A binder for this site on the GAK system XXXCH domain-containing protein from Desulfonatronovibrio faces a mixed chemical problem: a helical patch of flexible, nonpolar methionines lies among arginines and acidic residues, whose charges need either water or a polar partner. The candidate is a minibinder of 80 residues. All structures and binding outcomes described here are computed, and none has been measured.

Target sequence: MDFKTLKSELEKVYANISQQIDNNSMPEVQSLQEFTRLSRMMPMLAEDEWIGEAEDFAHLATQLLQAAKKNDFKTVVQLADSLDDAQRFCHKTFR

Starting binder sequence: SEEEIERRKRLEEIKKRLEEHGYEVVLDNDNDLFVFDDEGPIAPVNVSPKGEIKVIGKVMEKEKFKELYPLLVKIVKEVQ

Co-folded model of the target and the binder:
Amino acid sequence: MDFKTLKSELEKVYANISQQIDNNSMPEVQSLQEFTRLSRMMPMLAEDEWIGEAEDFAHLATQLLQAAKKNDFKTVVQLADSLDDAQRFCHKTFR
Amino acid sequence: SEEEIERRKRLEEIKKRLEEHGYEVVLDNDNDLFVFDDEGPIAPVNVSPKGEIKVIGKVMEKEKFKELYPLLVKIVKEVQ
Repeated sequence: MDFKTLKSELEKVYANISQQIDNNSMPEVQSLQEFTRLSRMMPMLAEDEWIGEAEDFAHLATQLLQAAKKNDFKTVVQLADSLDDAQRFCHKTFR
Repeated sequence: SEEEIERRKRLEEIKKRLEEHGYEVVLDNDNDLFVFDDEGPIAPVNVSPKGEIKVIGKVMEKEKFKELYPLLVKIVKEVQ
């Protein structure tokens, strides 16, 4: 898998997760497992200047999955906000 | 094809044996293996139908990869 394909798949899976959170619904664990799987591959395909950000993103994804498994929606919302900020920062900084 | 099915079966067995040694492995749809341990990512590799091992991205942990690589060579030989 190349980085462009991975990014596209990540965006699709995250859009579905984000929509569920915006509708005050707990995202499905299976969707979060897929998101975490894809996010953890990112550091291995990222450019050198992005590897640290990719690792931080993957860590947030892992925490999101764990919060959802604990049925902790408040933490899920907080982590989604952090993931939104991380995504927007990367797009503005590194394009 | 039967060749792609057999290649996929060998890659699934390689994944399983790496997992038995304590690694976590993601086998993607392009037959690439992304290898992790409990501390994080190690390296992404491809194993050709002939058993050749190629790094397909960043080696995140050079010392851990030095341990992983001989094990992967051994497993590939056993599975082929």

The starting binder presents three strands and neighboring loops to the target. Its Phe34, Phe36, Pro41, Pro44, Lys58 and Met60 gather around target Met44, while its Asp28, Asp30 and Asp32 hydrogen-bond to the backbone of target Met1. Each mutant is built on the best design so far and compared with it, and all mutations are in the binder.

The first mutant combines Phe36Leu with Pro44Leu. Phe36, on the second strand, lies against target Arg40 and Met44, and Pro44, on the third, also meets Met44. The pair is notable because it greatly impairs predicted binding. No reliable bound structure emerges; losing either the aromatic face or the compact proline ring may spoil the fit around Met44.

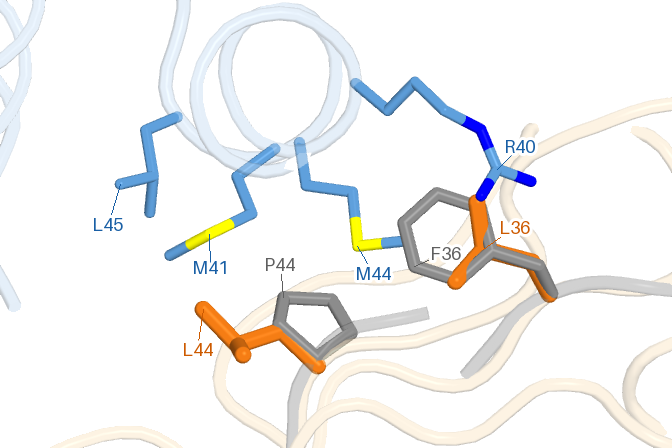
Phe36Leu and Pro44Leu are laid onto the earlier pose, with old side chains in gray, new ones in orange, and target Arg40, Met41, Met44 and Leu45 in blue. The close-ups each come from a single predicted structure, whose polar contacts are dashed; the text follows the consensus of the predictions, so the two can differ.

Asp32Pro replaces a second-strand hydrogen-bond partner of target Met1, and Ile42Val shortens a third-strand residue that grazes target Met44. When these are tried, binding drops sharply, per the model. The binder cannot be placed with confidence. Proline lacks both the carboxylate and a backbone amide hydrogen, so it could cost the contact and distort the strand.

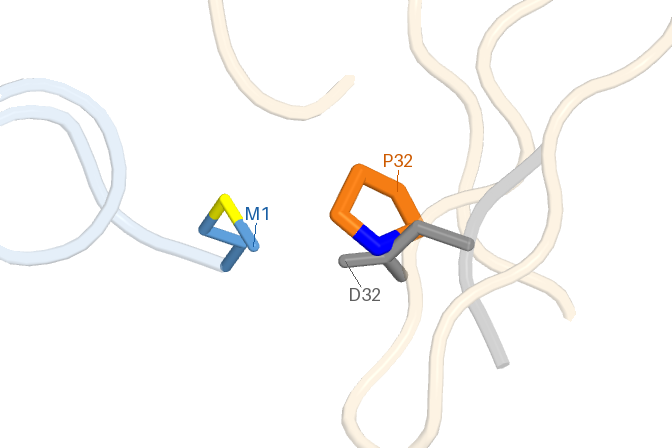
Asp32Pro is shown beside target Met1.

Glu24Met changes the first-strand residue that forms a salt bridge with target Arg40, while Ala43His enlarges a third-strand residue at the fringe of target Met44. Together they appear highly detrimental to predicted binding. The docking is uncertain, but the lost charge pairing and crowding by histidine are both plausible causes.

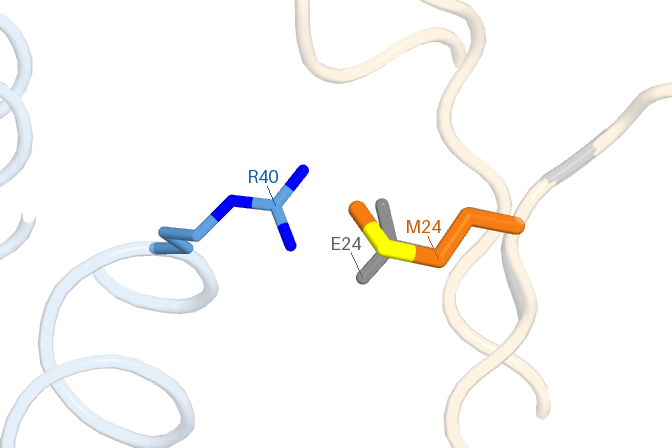
Glu24Met is overlaid on the earlier pose near target Arg40.

Next come Phe34Met and Ala43Tyr. Phe34, on the second strand, rests on target Met41, Met44 and Leu45, whereas Ala43 hardly reaches Met44. Relative to the best design so far, this mutant's predicted affinity is much lower. Without a dependable complex, the explanation is tentative: methionine may cover the nonpolar patch less well than a rigid ring, or tyrosine may not fit.

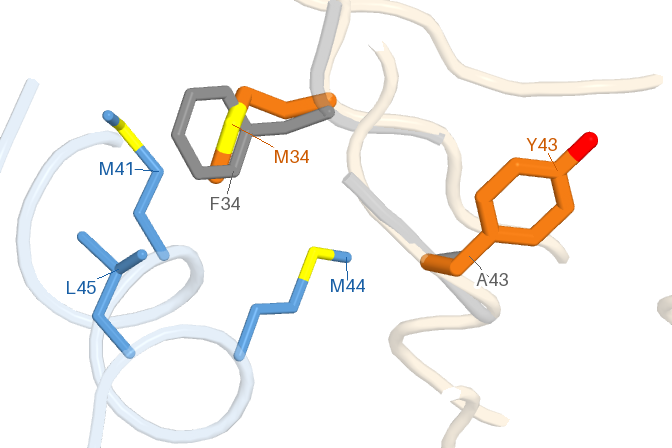
Phe34Met and Ala43Tyr are superimposed on the earlier pose with target Met41, Met44 and Leu45.

Phe36Leu, which removes the ring on target Arg40 and Met44, is now paired with Lys58Leu. Loop residue Lys58 contacts target Met44 and Ile51, shares a backbone hydrogen bond with Met44, and forms a salt bridge with target Asp48. With both introduced, the computed affinity falls. No trustworthy pose results. Leucine could keep the backbone bond but not the salt bridge, which may contribute alongside the missing ring.

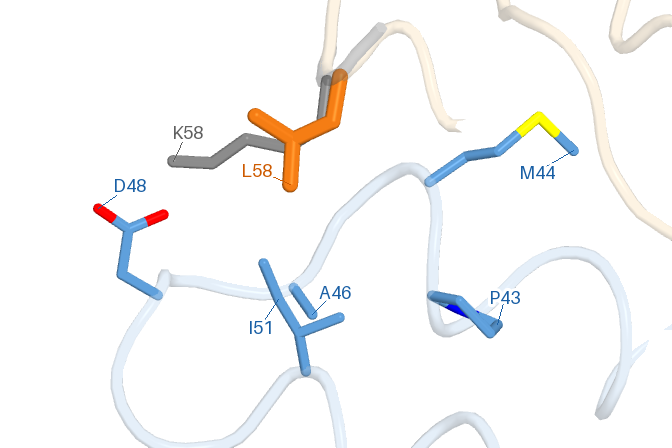
Lys58Leu is shown with target Pro43, Met44, Ala46, Asp48 and Ile51.

Val26Tyr enlarges a first-strand residue that leans on target Arg37, and Ile42Val again trims a marginal neighbor of target Met44. The expected effect on affinity is beneficial, and both mutations are carried forward. Tyr26 hydrogen-bonds to Arg37, lies along it and reaches target Met41, while Val42 stays marginal. The ring's longer reach is the likelier explanation, though this pair alone cannot establish it.

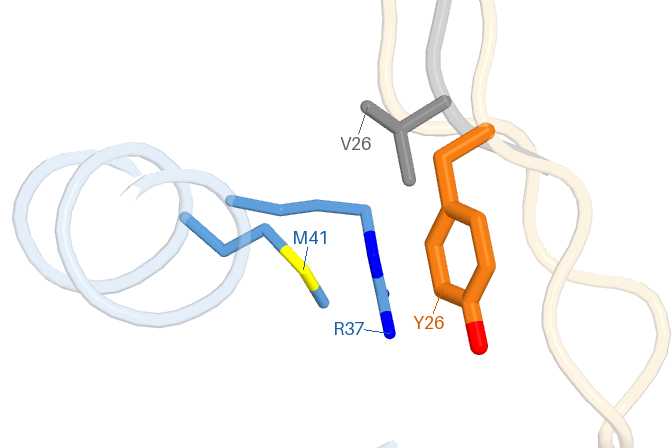
Val26Tyr is shown with target Arg37 and Met41.

Pro44Thr and Lys58Leu alter two residues that touch target Met44, the lysine also pairing with target Asp48. The combination merits attention because it severely weakens modelled binding. Its bound arrangement is unresolved. A polar threonine beside the methionine, the lost salt bridge, or both may be responsible.

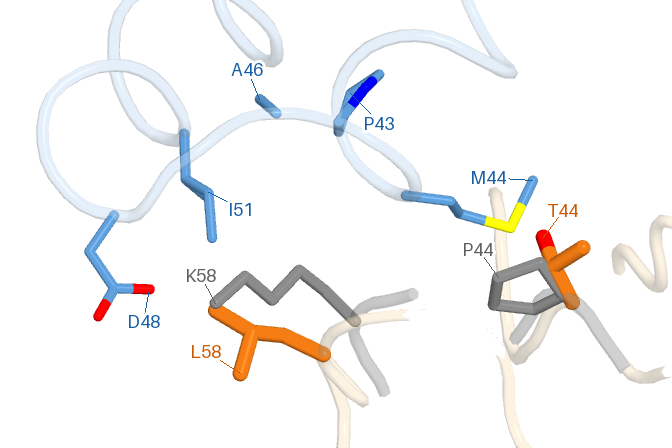
Lys58Leu and Pro44Thr are laid onto the earlier pose near target Pro43, Met44, Ala46, Asp48 and Ile51.

Ile5Glu changes a first-helix residue with no lasting target contact, and Phe36Trp expands the ring that covers target Arg40 and Met44. Binding rises, according to the model, and both mutations are kept. Trp36 retains those partners and adds target Met41, while Glu5 makes no stable contact. The broader indole probably covers the methionines more fully, although its effect is not isolated.

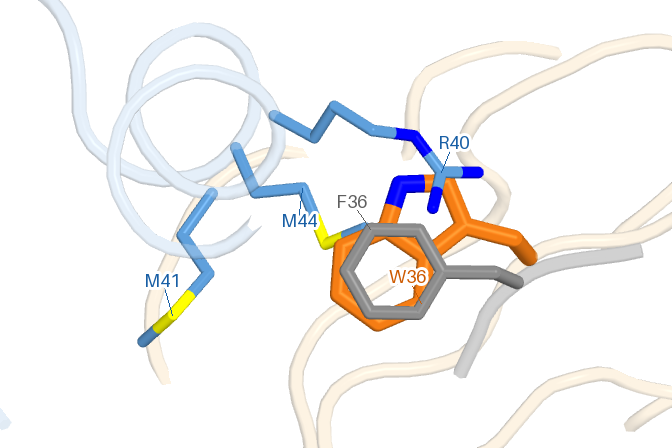
Phe36Trp is shown against target Arg40, Met41 and Met44.

Tyr26Val and Trp36Phe restore two starting residues, replacing rings that share target Met41 and touch target Arg37 (Tyr26) and Arg40 and Met44 (Trp36). The double reversion appears strongly detrimental to computed binding. Val26 and Phe36 keep the other partners, but neither reaches Met41, and binder Lys58 loses target Ile51. This suggests that covering Met41 matters.

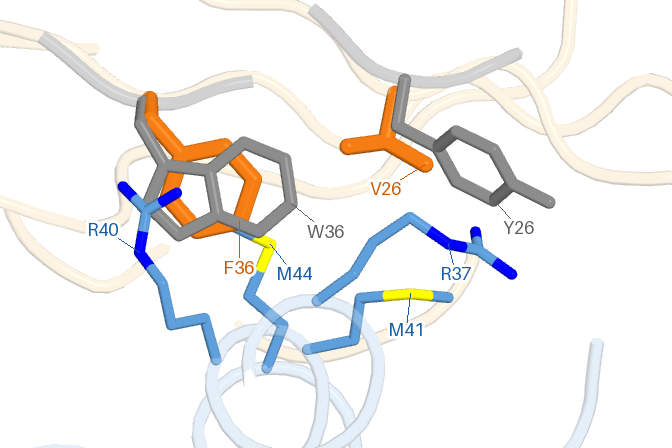
Trp36Phe and Tyr26Val are shown with target Arg37, Arg40, Met41 and Met44.

Met60Ser and Glu61Asn change adjacent loop residues. Met60 sits against target Pro43 and Met44, and Glu61 has no persistent partner. Predicted affinity is higher than for the best design so far, so both are retained. Ser60 only brushes Pro43 and Met44, and Asn61 gains no regular contact, so the contacts do not explain the improvement. Removing a negative charge might ease repulsion from the site's acidic residues.

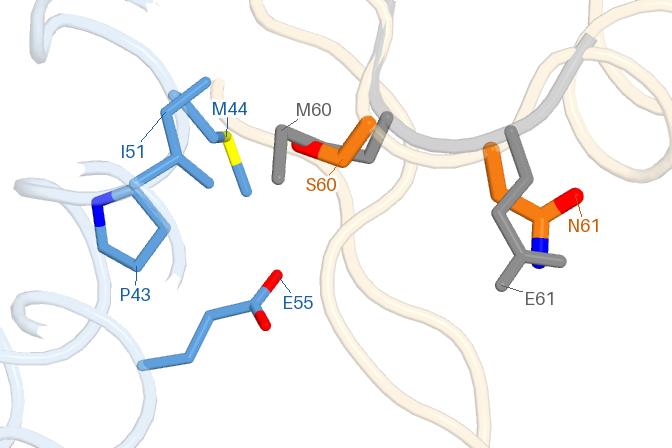
Met60Ser and Glu61Asn are shown with target Pro43, Met44, Ile51 and Glu55.

Glu13Ile, in the first helix, and Ser48Asp, in the third strand, replace binder residues that do not consistently touch the target. With these introduced, modelled affinity holds about steady, and neither is adopted. The new side chains also remain outside the interface, which probably accounts for the result.

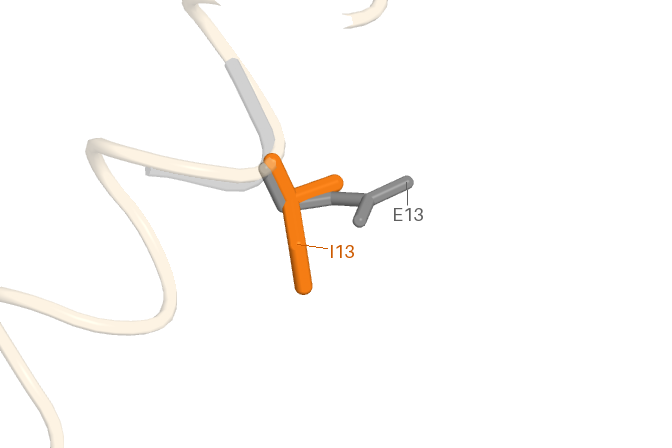
Glu13Ile is shown with no target residue close enough to draw.

Glu24Tyr replaces the salt-bridge partner of target Arg40, and Tyr26Trp enlarges the ring on target Arg37 and Met41. The predicted effect on affinity is strongly detrimental. The complex cannot be modelled confidently. Tyrosine cannot supply the lost charge, and two bulky neighbors on one face of the strand may crowd each other.

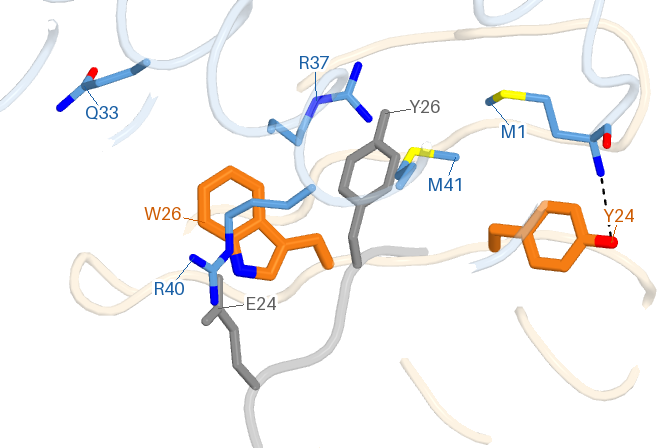
Tyr26Trp and Glu24Tyr are shown with target Met1, Gln33, Arg37, Arg40 and Met41.

Glu13Ile returns with Pro70Lys in the second helix; neither original residue has a steady target partner. This mutant is informative because it scarcely moves predicted binding, and it is set aside. Neither new residue engages the target. The hydrogen bond from binder Tyr26 to target Arg37, absent from the best design so far, reappears, suggesting that it is intermittent and contributes little.

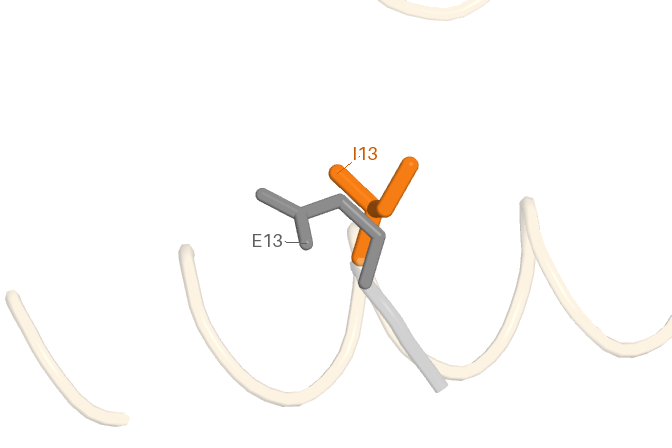
Glu13Ile is shown in this mutant, with no target residue within drawing range.

Arg8Lys is a conservative first-helix change outside the interface, and Tyr26Val removes the ring spanning target Arg37 and Met41. On trying them, binding drops steeply, per the model. Val26 touches only Arg37, and Lys8 has no regular partner, which points to lost Met41 coverage as the likely cause.

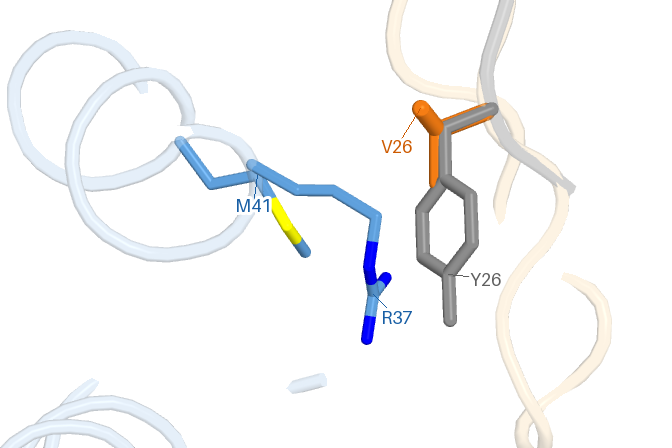
Tyr26Val is shown beside target Arg37 and Met41.

Tyr26Val is also combined with Pro70Glu, pairing the same change at target Arg37 and Met41 with one at a different noncontacting position. These appear very detrimental to predicted binding. Val26 again misses Met41, and Glu70 stays off the interface. Every mutant that restores this valine suffers a large loss whatever accompanies it, supporting a substantial role for tyrosine.

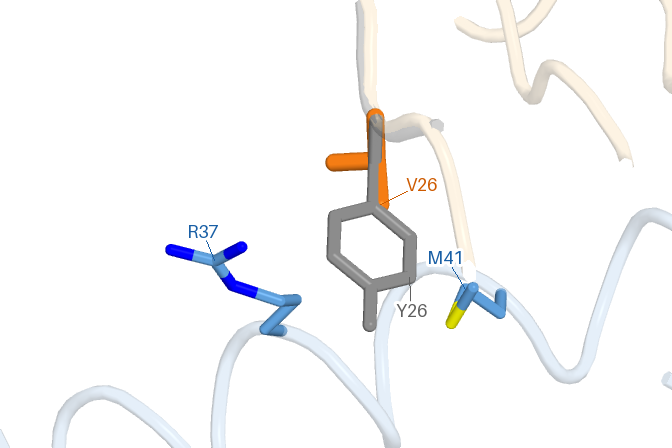
Tyr26Val is shown in this mutant with target Arg37 and Met41.

Glu13Ile and Val79Leu alter the first and second helices, at positions lacking sustained target contact. Essentially no effect on affinity is expected, and the pair is not kept. Neither replacement settles against the target, consistent with these positions contributing little to recognition.

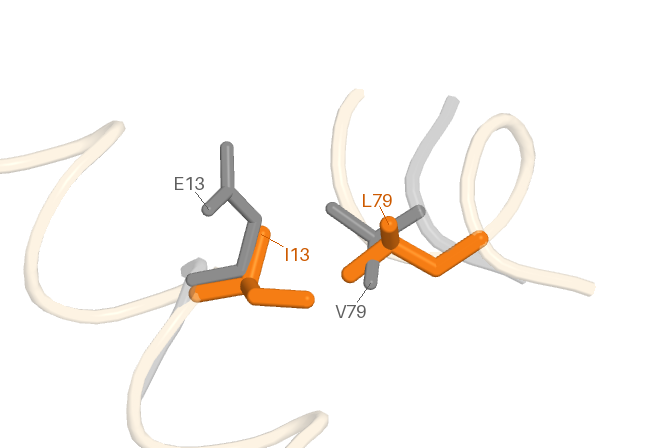
Glu13Ile and Val79Leu are shown with no target residue near enough to include.

The best design overall carries Ile5Glu, Val26Tyr, Phe36Trp, Ile42Val, Met60Ser and Glu61Asn. Its predicted binding is far better than that of the starting design, and its interface is modelled with confidence. In this complex, binder Trp36 also hydrogen-bonds to the backbone of target Arg40, while binder Lys58 keeps target Met44 and Asp48 but no longer rests on Ile51.

Final binder sequence: SEEEEERRKRLEEIKKRLEEHGYEVYLDNDNDLFVWDDEGPVAPVNVSPKGEIKVIGKVSNKEKFKELYPLLVKIVKEVQ

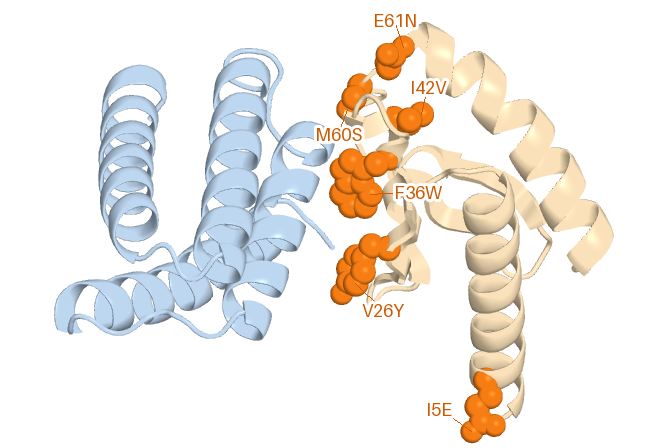
The whole final complex is shown with the target in pale blue, the binder in pale orange, and side chains that differ from the start as orange spheres.

The predictions favor a binder that lays aromatic side chains across target Met41 and Met44 and the adjoining arginines: tyrosine at binder position 26, phenylalanine at 34 and tryptophan at 36, with the evidence strongest for Tyr26. Binder Pro41 and Pro44 complete the packing around Met44. At the rim, the favored design keeps Glu24 opposite target Arg40, Lys58 opposite target Asp48, and aspartates at 28, 30 and 32 against the backbone of target Met1. Position 60 does not need a large nonpolar side chain, and the tested changes at binder positions 13, 48 and 79 offer no apparent gain. Although paired mutations leave individual blame uncertain, the predictions argue against shrinking the aromatic residues, removing either salt bridge, replacing Pro44, putting proline at 32 or adding bulk at 43.